Client: The site I want to bind combines a strand rich in charged side chains with a neighbouring spread of aromatic and aliphatic ones. How does a small protein satisfy the polar groups while covering the oily surface? The target is a nuclear transport factor 2 family protein from Actinomycetes.

Target sequence: MLENFYAAEAAYIRGDAGIEAMTDYLAADVLMAQAPALPYGGDWRGRDDFARFLTAFGDAWSALEFIEQRFVADIDTVAVYSRGRLTARASGRVLETELVQWITFRDGLITAFRPFYLDTAGVLATLDTGGFRRD

Starting minibinder: GHKTPWMLHPAKLKKAVEELLEEAKSSNPGVDVEYDVEETDDGLDIEVHASSDDSAAASKVMNRINDALLFMFINQ

Predicted starting complex, target first:
Amino acid sequence: MLENFYAAEAAYIRGDAGIEAMTDYLAADVLMAQAPALPYGGDWRGRDDFARFLTAFGDAWSALEFIEQRFVADIDTVAVYSRGRLTARASGRVLETELVQWITFRDGLITAFRPFYLDTAGVLATLDTGGFRRD
Amino acid sequence: GHKTPWMLHPAKLKKAVEELLEEAKSSNPGVDVEYDVEETDDGLDIEVHASSDDSAAASKVMNRINDALLFMFINQ
Repeated sequence: MLENFYAAEAAYIRGDAGIEAMTDYLAADVLMAQAPALPYGGDWRGRDDFARFLTAFGDAWSALEFIEQRFVADIDTVAVYSRGRLTARASGRVLETELVQWITFRDGLITAFRPFYLDTAGVLATLDTGGFRRD
Repeated sequence: GHKTPWMLHPAKLKKAVEELLEEAKSSNPGVDVEYDVEETDDGLDIEVHASSDDSAAASKVMNRINDALLFMFINQ
């Protein structure tokens, strides 16, 4: 059931599972609305596009560790405040960051994820591709 | 339309959330789980913090809590 959703997402990012472990929880037209400035920014629509987003996200970040979360929920919506650490895959840089994710659902399925980063500029700077160093 | 059953009974949802968080706390003695659950005008306000000398262990516990809470909200 959905208690396995983030475990399935993590397994998919690691390459241990396919998209099918997650599709039972997502509406067919699910939206992931990522901050446009990021390498994985913009709208990802539908289950196949959601899977492509997860691959792009995993290309950017090798680790995501939550330290603190706060949930504010009503009938069809949950806002999830998260504080944690992101580790950039290319550089190994670690960013301590905060975000709120606005999640909507209908009929037992997730219809949208809308993450809002406290510091999108900091996220982008941590991923700065101009840092392709040759050591 | 009209409210779902949990919107009509926020105290029942609060109790269920507290029981889940207490189970997570008692089942993971190597991780210090702290939480606070309050009713709001429109729902619940749930705060969860996990800490450990082993940050990966704390992160795993937090991920399990996140999954369980989302499931509870979706299937209320």

Consultant: The binder begins by pairing its second strand with the target's, through backbone hydrogen bonds to target Ile67, Gln69, Phe71 and Ala73. Its second helix covers nonpolar target residues, including Val78, Ile103, Phe105 and Ile110. All structures and changes in binding described here are predictions, not measurements.

Client: What does D45E+H49K+M62Q do to the starting design?

Consultant: The predicted effect is positive, and this candidate becomes the working design. On the second helix, Gln62 lies against the target strand as methionine does, but its amide adds a hydrogen bond to target Gln69. Binder Asn63 and Asn66 also gain contacts with target Phe66. On the binder's strand, Glu45 trades a salt bridge with target Arg70 for contact with Val72, while Lys49 stays against target Glu68. Better polar pairing may explain the gain, though no single change can take the credit.

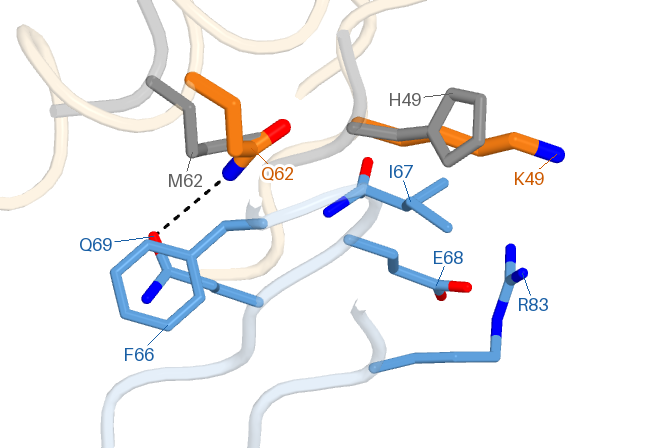
M62Q and H49K near target Phe66, Glu68 and Gln69, with old side chains gray, new ones orange and target residues blue. Only one of the repeated predictions is pictured each time, with dashes for its possible hydrogen bonds; the text follows the consensus of the predictions, so the two can differ.

Client: How about D67M?

Consultant: Its predicted effect is strongly negative. Binder Asp67, on the second helix, rests against target Tyr6, and with methionine there is no reliable placement for the binder. A short, charged side chain may suit this spot better than a long, oily one.

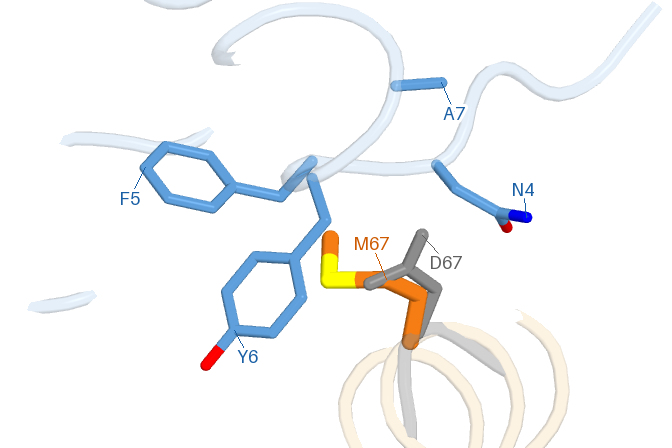
D67M overlaid on the earlier pose, beside target Phe5, Tyr6 and Ala7.

Client: And E45W+Q62R+D67F?

Consultant: That has a large negative predicted effect. Bulkier residues replace those touching target Val72, Gln69 and Tyr6, and no convincing complex emerges. Crowding is possible, but replacing binder Asp67 might be enough by itself.

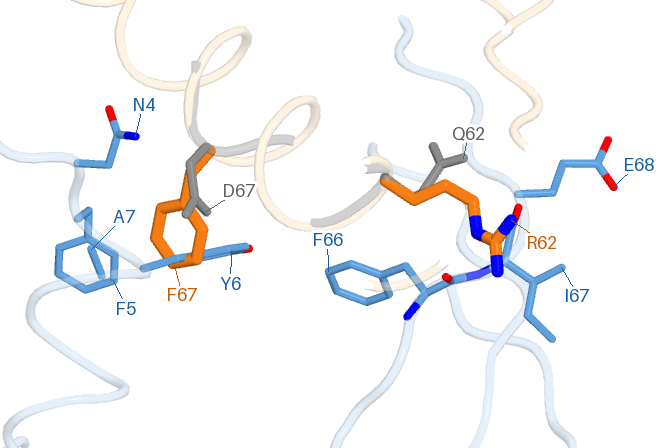
Q62R and D67F on the earlier pose, with target Tyr6, Phe66 and Ile67.

Client: What happens with E47D+Q62W+N66I?

Consultant: The prediction is sharply negative. Binder Gln62 and Asn66 both hydrogen-bond to target Gln69, and this candidate removes both amides while shortening the side chain against target Arg70. Its position on the target is uncertain, so blaming the lost bonds is only an inference.

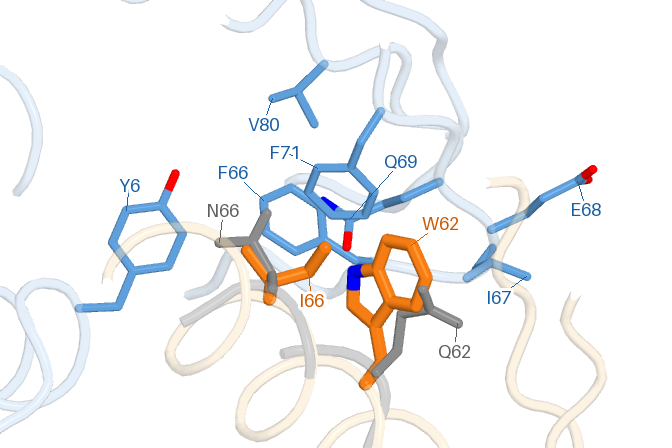
Q62W and N66I superimposed on the earlier pose, near target Phe66, Gln69 and Phe71.

Client: What about V48K alone?

Consultant: The predicted effect is heavily negative. Binder Val48 pairs through its backbone with target Gln69. Lysine has the same backbone groups, yet the binder finds no dependable fit. Valine's branched, nonpolar side chain favors strands and may support the pairing in a way that flexible, charged lysine cannot.

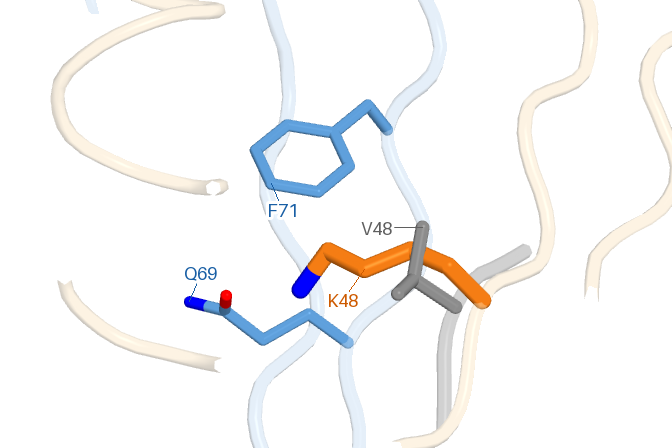
V48K laid onto the earlier pose, beside target Gln69 and Phe71.

Client: How does L44R+L69Y+F73K fare?

Consultant: It comes out strongly negative in the prediction. In the working design, Leu44 pairs with target Ala73, Leu69 touches target Phe71, and Phe73 nestles among target Phe71, Ala73, Val78 and Phe105. The candidate has no trustworthy bound arrangement, plausibly because burying charge against this oily patch is costly.

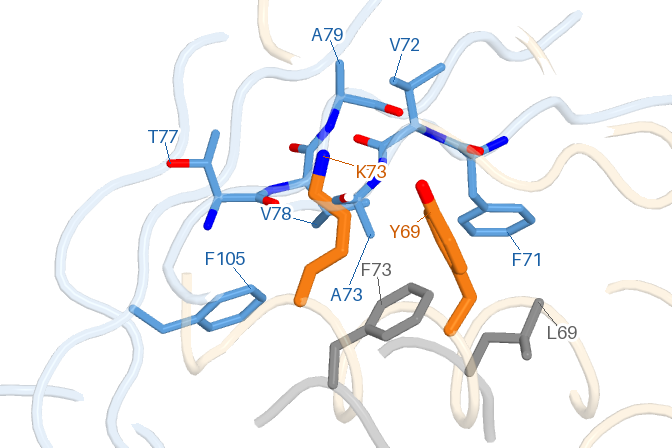
F73K and L69Y on the earlier pose, facing target Phe71, Val78 and Phe105.

Client: And A11P?

Consultant: The predicted effect is negative. Neither residue at this position in the first helix makes lasting contact with the target, but binder Asn66 loses its contact with target Phe66. Proline restricts the backbone and could act indirectly, although the contacts do not show how.

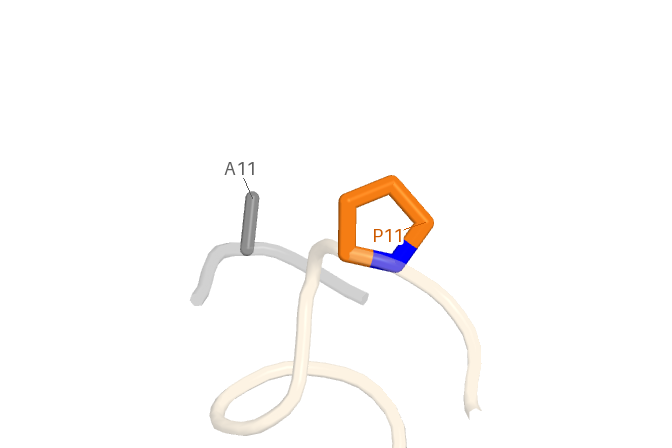
A11P with the old binder laid onto the new pose and no target residue near enough to draw.

Client: What comes of D42A+I46N+V48Y?

Consultant: A negative predicted effect. The binder sits differently, with its residue 46 pairing with target Phe66 instead of Phe71. Its residue 48 leaves target Gln69 for Ala63, Leu64 and Glu65, and its loop residue 42 moves from near target Asp74 to Glu68. The original isoleucine and valine may help keep the two strands in register.

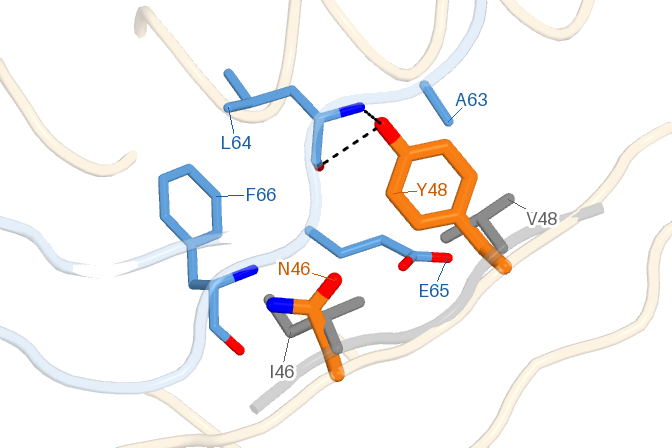
I46N and V48Y near target Leu64, Glu65 and Phe66, with the old binder overlaid on the new pose.

Client: What does S59K+L70V+I74V give?

Consultant: The predicted effect is negative by a wide margin. Along the second helix, Ser59 touches target Glu65, Leu70 meets target Ile103, and Ile74 reaches target Phe105, Gly108 and Ile110. The candidate cannot be placed with confidence. The shorter valines may underfill the nonpolar surface, and any attraction between lysine and glutamate does not appear to compensate.

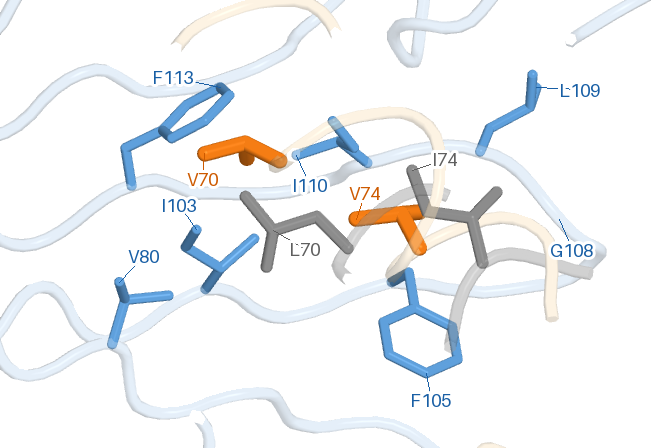
I74V and L70V with target Ile103, Phe105 and Ile110.

Client: And T4F+E47S+Q62G?

Consultant: Strongly negative, as predicted binding goes. The original residues touch target Ile75, Arg70 and Gln69, and their replacements yield no clear complex. Glycine removes binder Gln62's hydrogen-bonding side chain and tends to loosen helices, though the other changes may contribute.

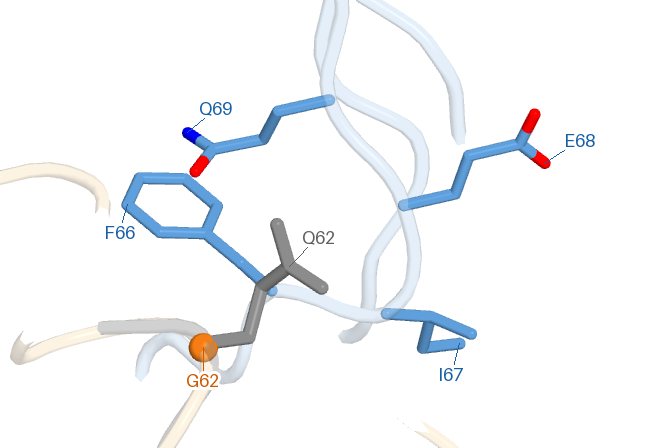
Q62G on the earlier pose, opposite target Phe66, Ile67 and Gln69.

Client: How about W6Y+E45R+F73R?

Consultant: Here the predicted effect is negative. The binder settles in a different position, with Arg73 hydrogen-bonding to target Gln69 and Ser82, away from the patch that phenylalanine covers. Binder loop residue 6 moves from target Ala73, Asp74 and Ile75 to Phe71, and binder residue 45 leaves target Val72 to sit near the like charge of Arg85. The new polar bonds seem a poor exchange for the nonpolar anchor.

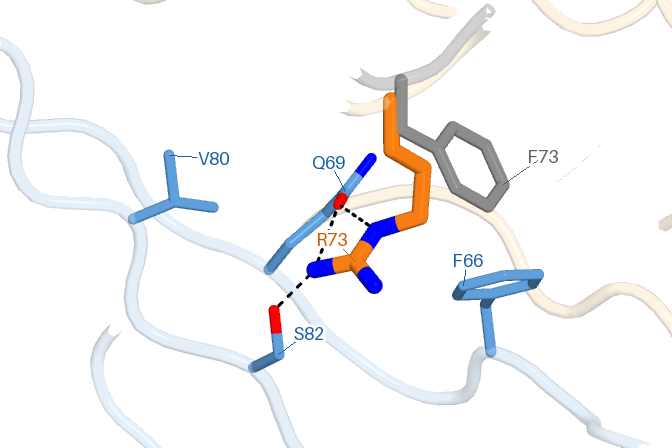
F73R near target Phe66, Gln69 and Ser82, with the old binder laid onto the new pose.

Client: What of K49Q+R64Q+D67Y?

Consultant: A large negative effect is predicted. Binder Lys49 lies against target Glu68 and binder Asp67 against target Tyr6, while the binder's Arg64 has no consistent partner at this stage. With all three charges removed, no reliable fit remains, and their contributions cannot be separated.

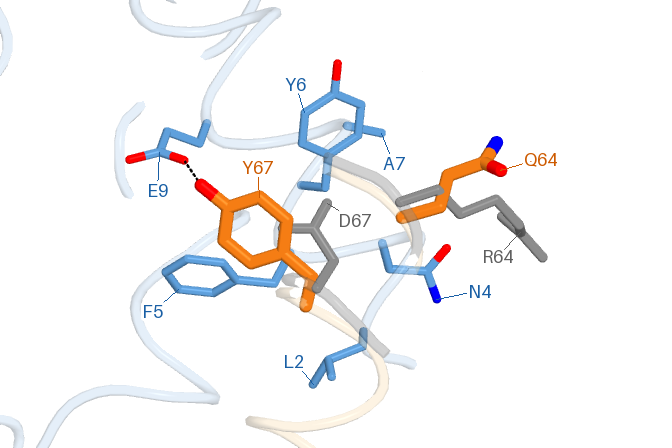
D67Y and R64Q with target Phe5, Tyr6 and Glu9.

Client: And I46N+N63W+D67N?

Consultant: The predicted effect is severely negative. Binder Ile46 both pairs with and leans on target Phe71, and binder Asn63 hydrogen-bonds to the backbone of target Phe66. The candidate's placement is unresolved. Putting a polar group at the oily contact and a bulky ring at the polar one may mismatch both.

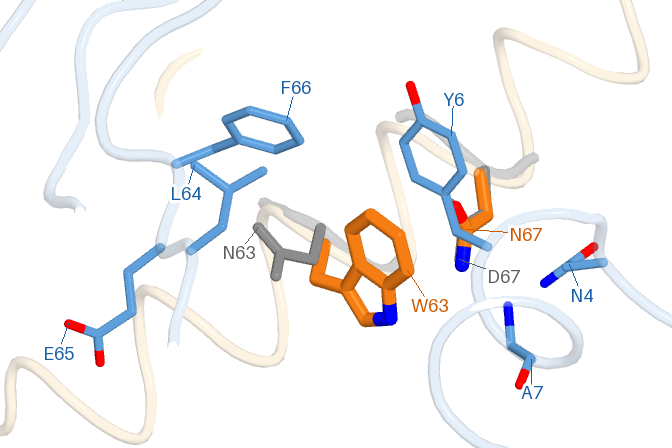
N63W and D67N overlaid on the earlier pose, near target Tyr6, Leu64 and Phe66.

Client: What does S59M+D67G+F71Y do?

Consultant: Its predicted effect is also strongly negative. In the working design, these helix residues touch target Glu65, Tyr6, and Leu2 with Tyr25, respectively. No credible complex forms after the changes. Glycine may weaken the helix, and the loss of binder Asp67 is again a suspect.

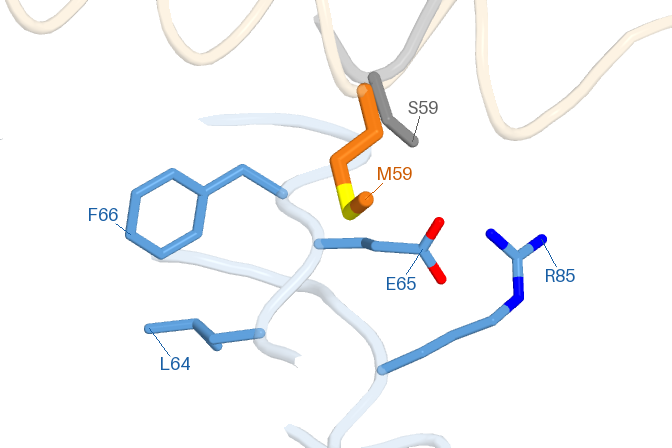
S59M on the earlier pose, beside target Glu65, Phe66 and Arg85.

Client: How does Q62N fare by itself?

Consultant: The predicted effect is large and negative. Binder Gln62 touches target Phe66 and Ile67 and hydrogen-bonds to Gln69. Asparagine keeps the amide but is one carbon shorter, and the binder loses its well-defined position. Reach may matter, as may glutamine's greater preference for helices.

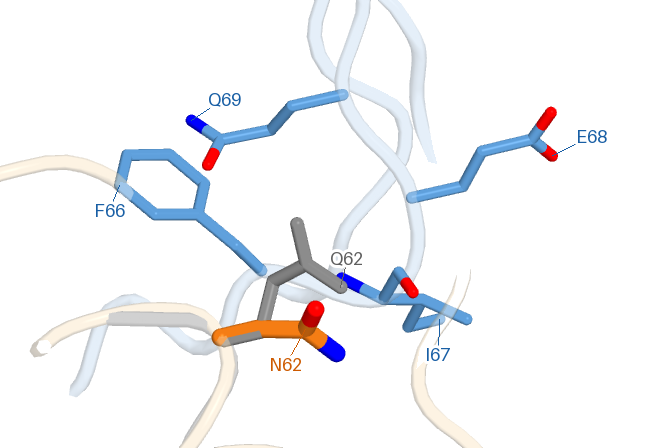
Q62N laid onto the earlier pose, with target Phe66, Ile67 and Gln69.

Client: And D67V?

Consultant: Sharply negative in the prediction. Valine replaces the aspartate against target Tyr6 and, like methionine, leaves no dependable complex. Since these two differ in size and helix preference, the common problem is plausibly the missing carboxylate.

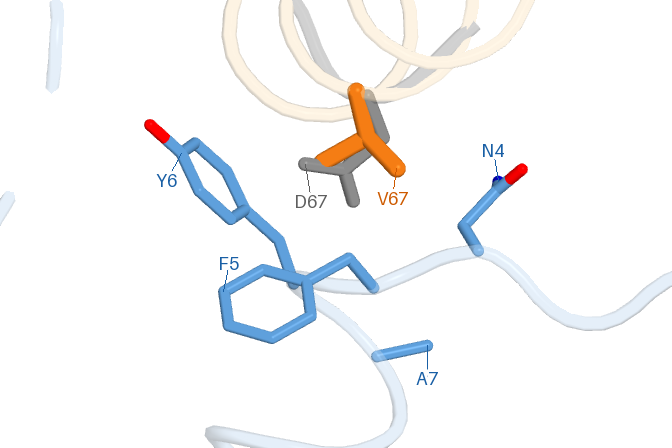
D67V on the earlier pose, near target Asn4, Tyr6 and Ala7.

Client: What about D42N?

Consultant: The predicted effect is strongly positive, and Asn42 joins the working design. Aspartate in this binder loop only grazes target Ala73 and Asp74, and asparagine brushes those and Ile75. The binder shifts, bringing its Met7 against target Ile75 and its Val48 against target Phe71, while its Gln62 and Asn63 lose packing with target Gln69 and Phe66. Removing a negative charge near target Asp74 may ease repulsion, though such light contacts do not fully explain so large a gain.

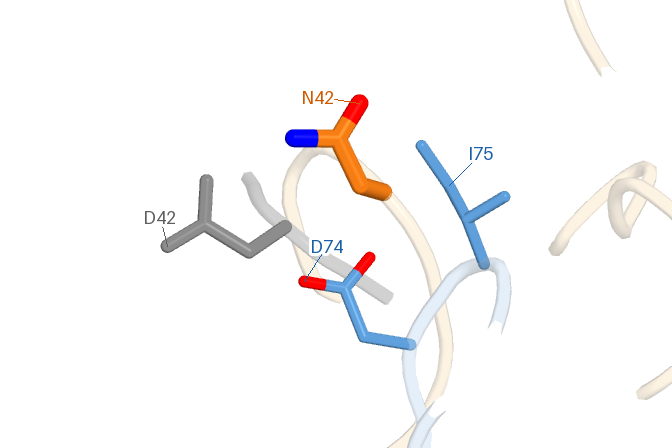
D42N beside target Asp74 and Ile75, with the old binder overlaid on the new pose.

Client: What happens with L8P+A50S+N75Q?

Consultant: This has a positive predicted effect, and all three changes are carried forward. Gln75, on the second helix, reaches target Phe5 and Tyr6, whereas asparagine has no steady partner. On the strand, Ser50 turns a glancing contact with target Ile67 into a backbone hydrogen bond, and loop residue Pro8 newly skims target Tyr6. Binder Leu13, Leu20 and Phe71 gain contacts with target Tyr6, Ile13 and Glu9, respectively, although binder Lys49 loses a salt bridge to target Glu68. Broader coverage of the target's helix may account for the combined gain.

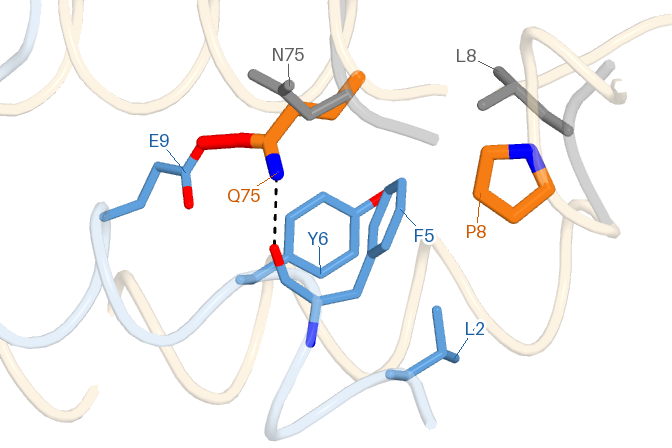
N75Q and L8P near target Phe5 and Tyr6, with the old binder laid onto the new pose.

Client: And Q75Y?

Consultant: The predicted effect is negative, so Gln75 stays. Tyrosine keeps the contact with target Phe5 and hydrogen-bonds to target Glu20 and Tyr25. Other contacts appear too, including a salt bridge from binder Glu23 to target Arg14. However, binder residues 75 and 13 both lose target Tyr6. That loss may outweigh the additions, but the contacts do not settle it.

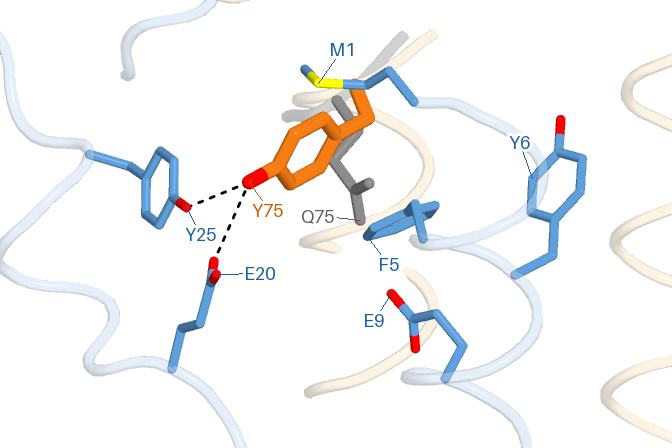
Q75Y with target Phe5, Tyr6, Glu20 and Tyr25.

Client: Which design is best overall?

Consultant: The one carrying L8P+D42N+D45E+H49K+A50S+M62Q+N75Q, whose predicted effect relative to the start is strongly positive and whose interface is confidently modelled.

Final sequence: GHKTPWMPHPAKLKKAVEELLEEAKSSNPGVDVEYDVEETDNGLEIEVKSSSDDSAAASKVQNRINDALLFMFIQQ

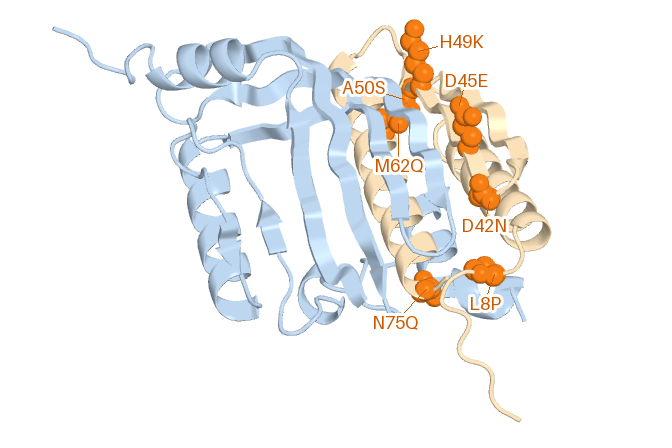
The whole final complex, with the target pale blue, the binder pale orange and side chains that differ from the start as orange spheres.

Client: So what does this target want from a binder?

Consultant: The predictions favor a strand paired through binder positions 44, 46, 48 and 50, with branched, nonpolar Ile46 and Val48 against target Phe71. Beside it, they favor full-sized hydrophobic residues at binder positions 70, 73 and 74 over the patch around target Phe105, although that evidence comes from combined changes.

The polar preferences look specific. Binder position 62 does best with glutamine, which joins Asn66 in bonding to target Gln69. Neutral asparagine is favored over aspartate at position 42, near target Asp74, and glutamine over tyrosine at position 75, against target Phe5 and Tyr6. Binder Asp67 is worth keeping because every candidate replacing it fares far worse, even though the final contacts show no clear role for it.

The predictions argue against positive charge at binder positions 48 and 73, shortening Gln62, and proline at position 11. They also caution against judging a change by its new hydrogen bonds without asking which existing contacts it displaces.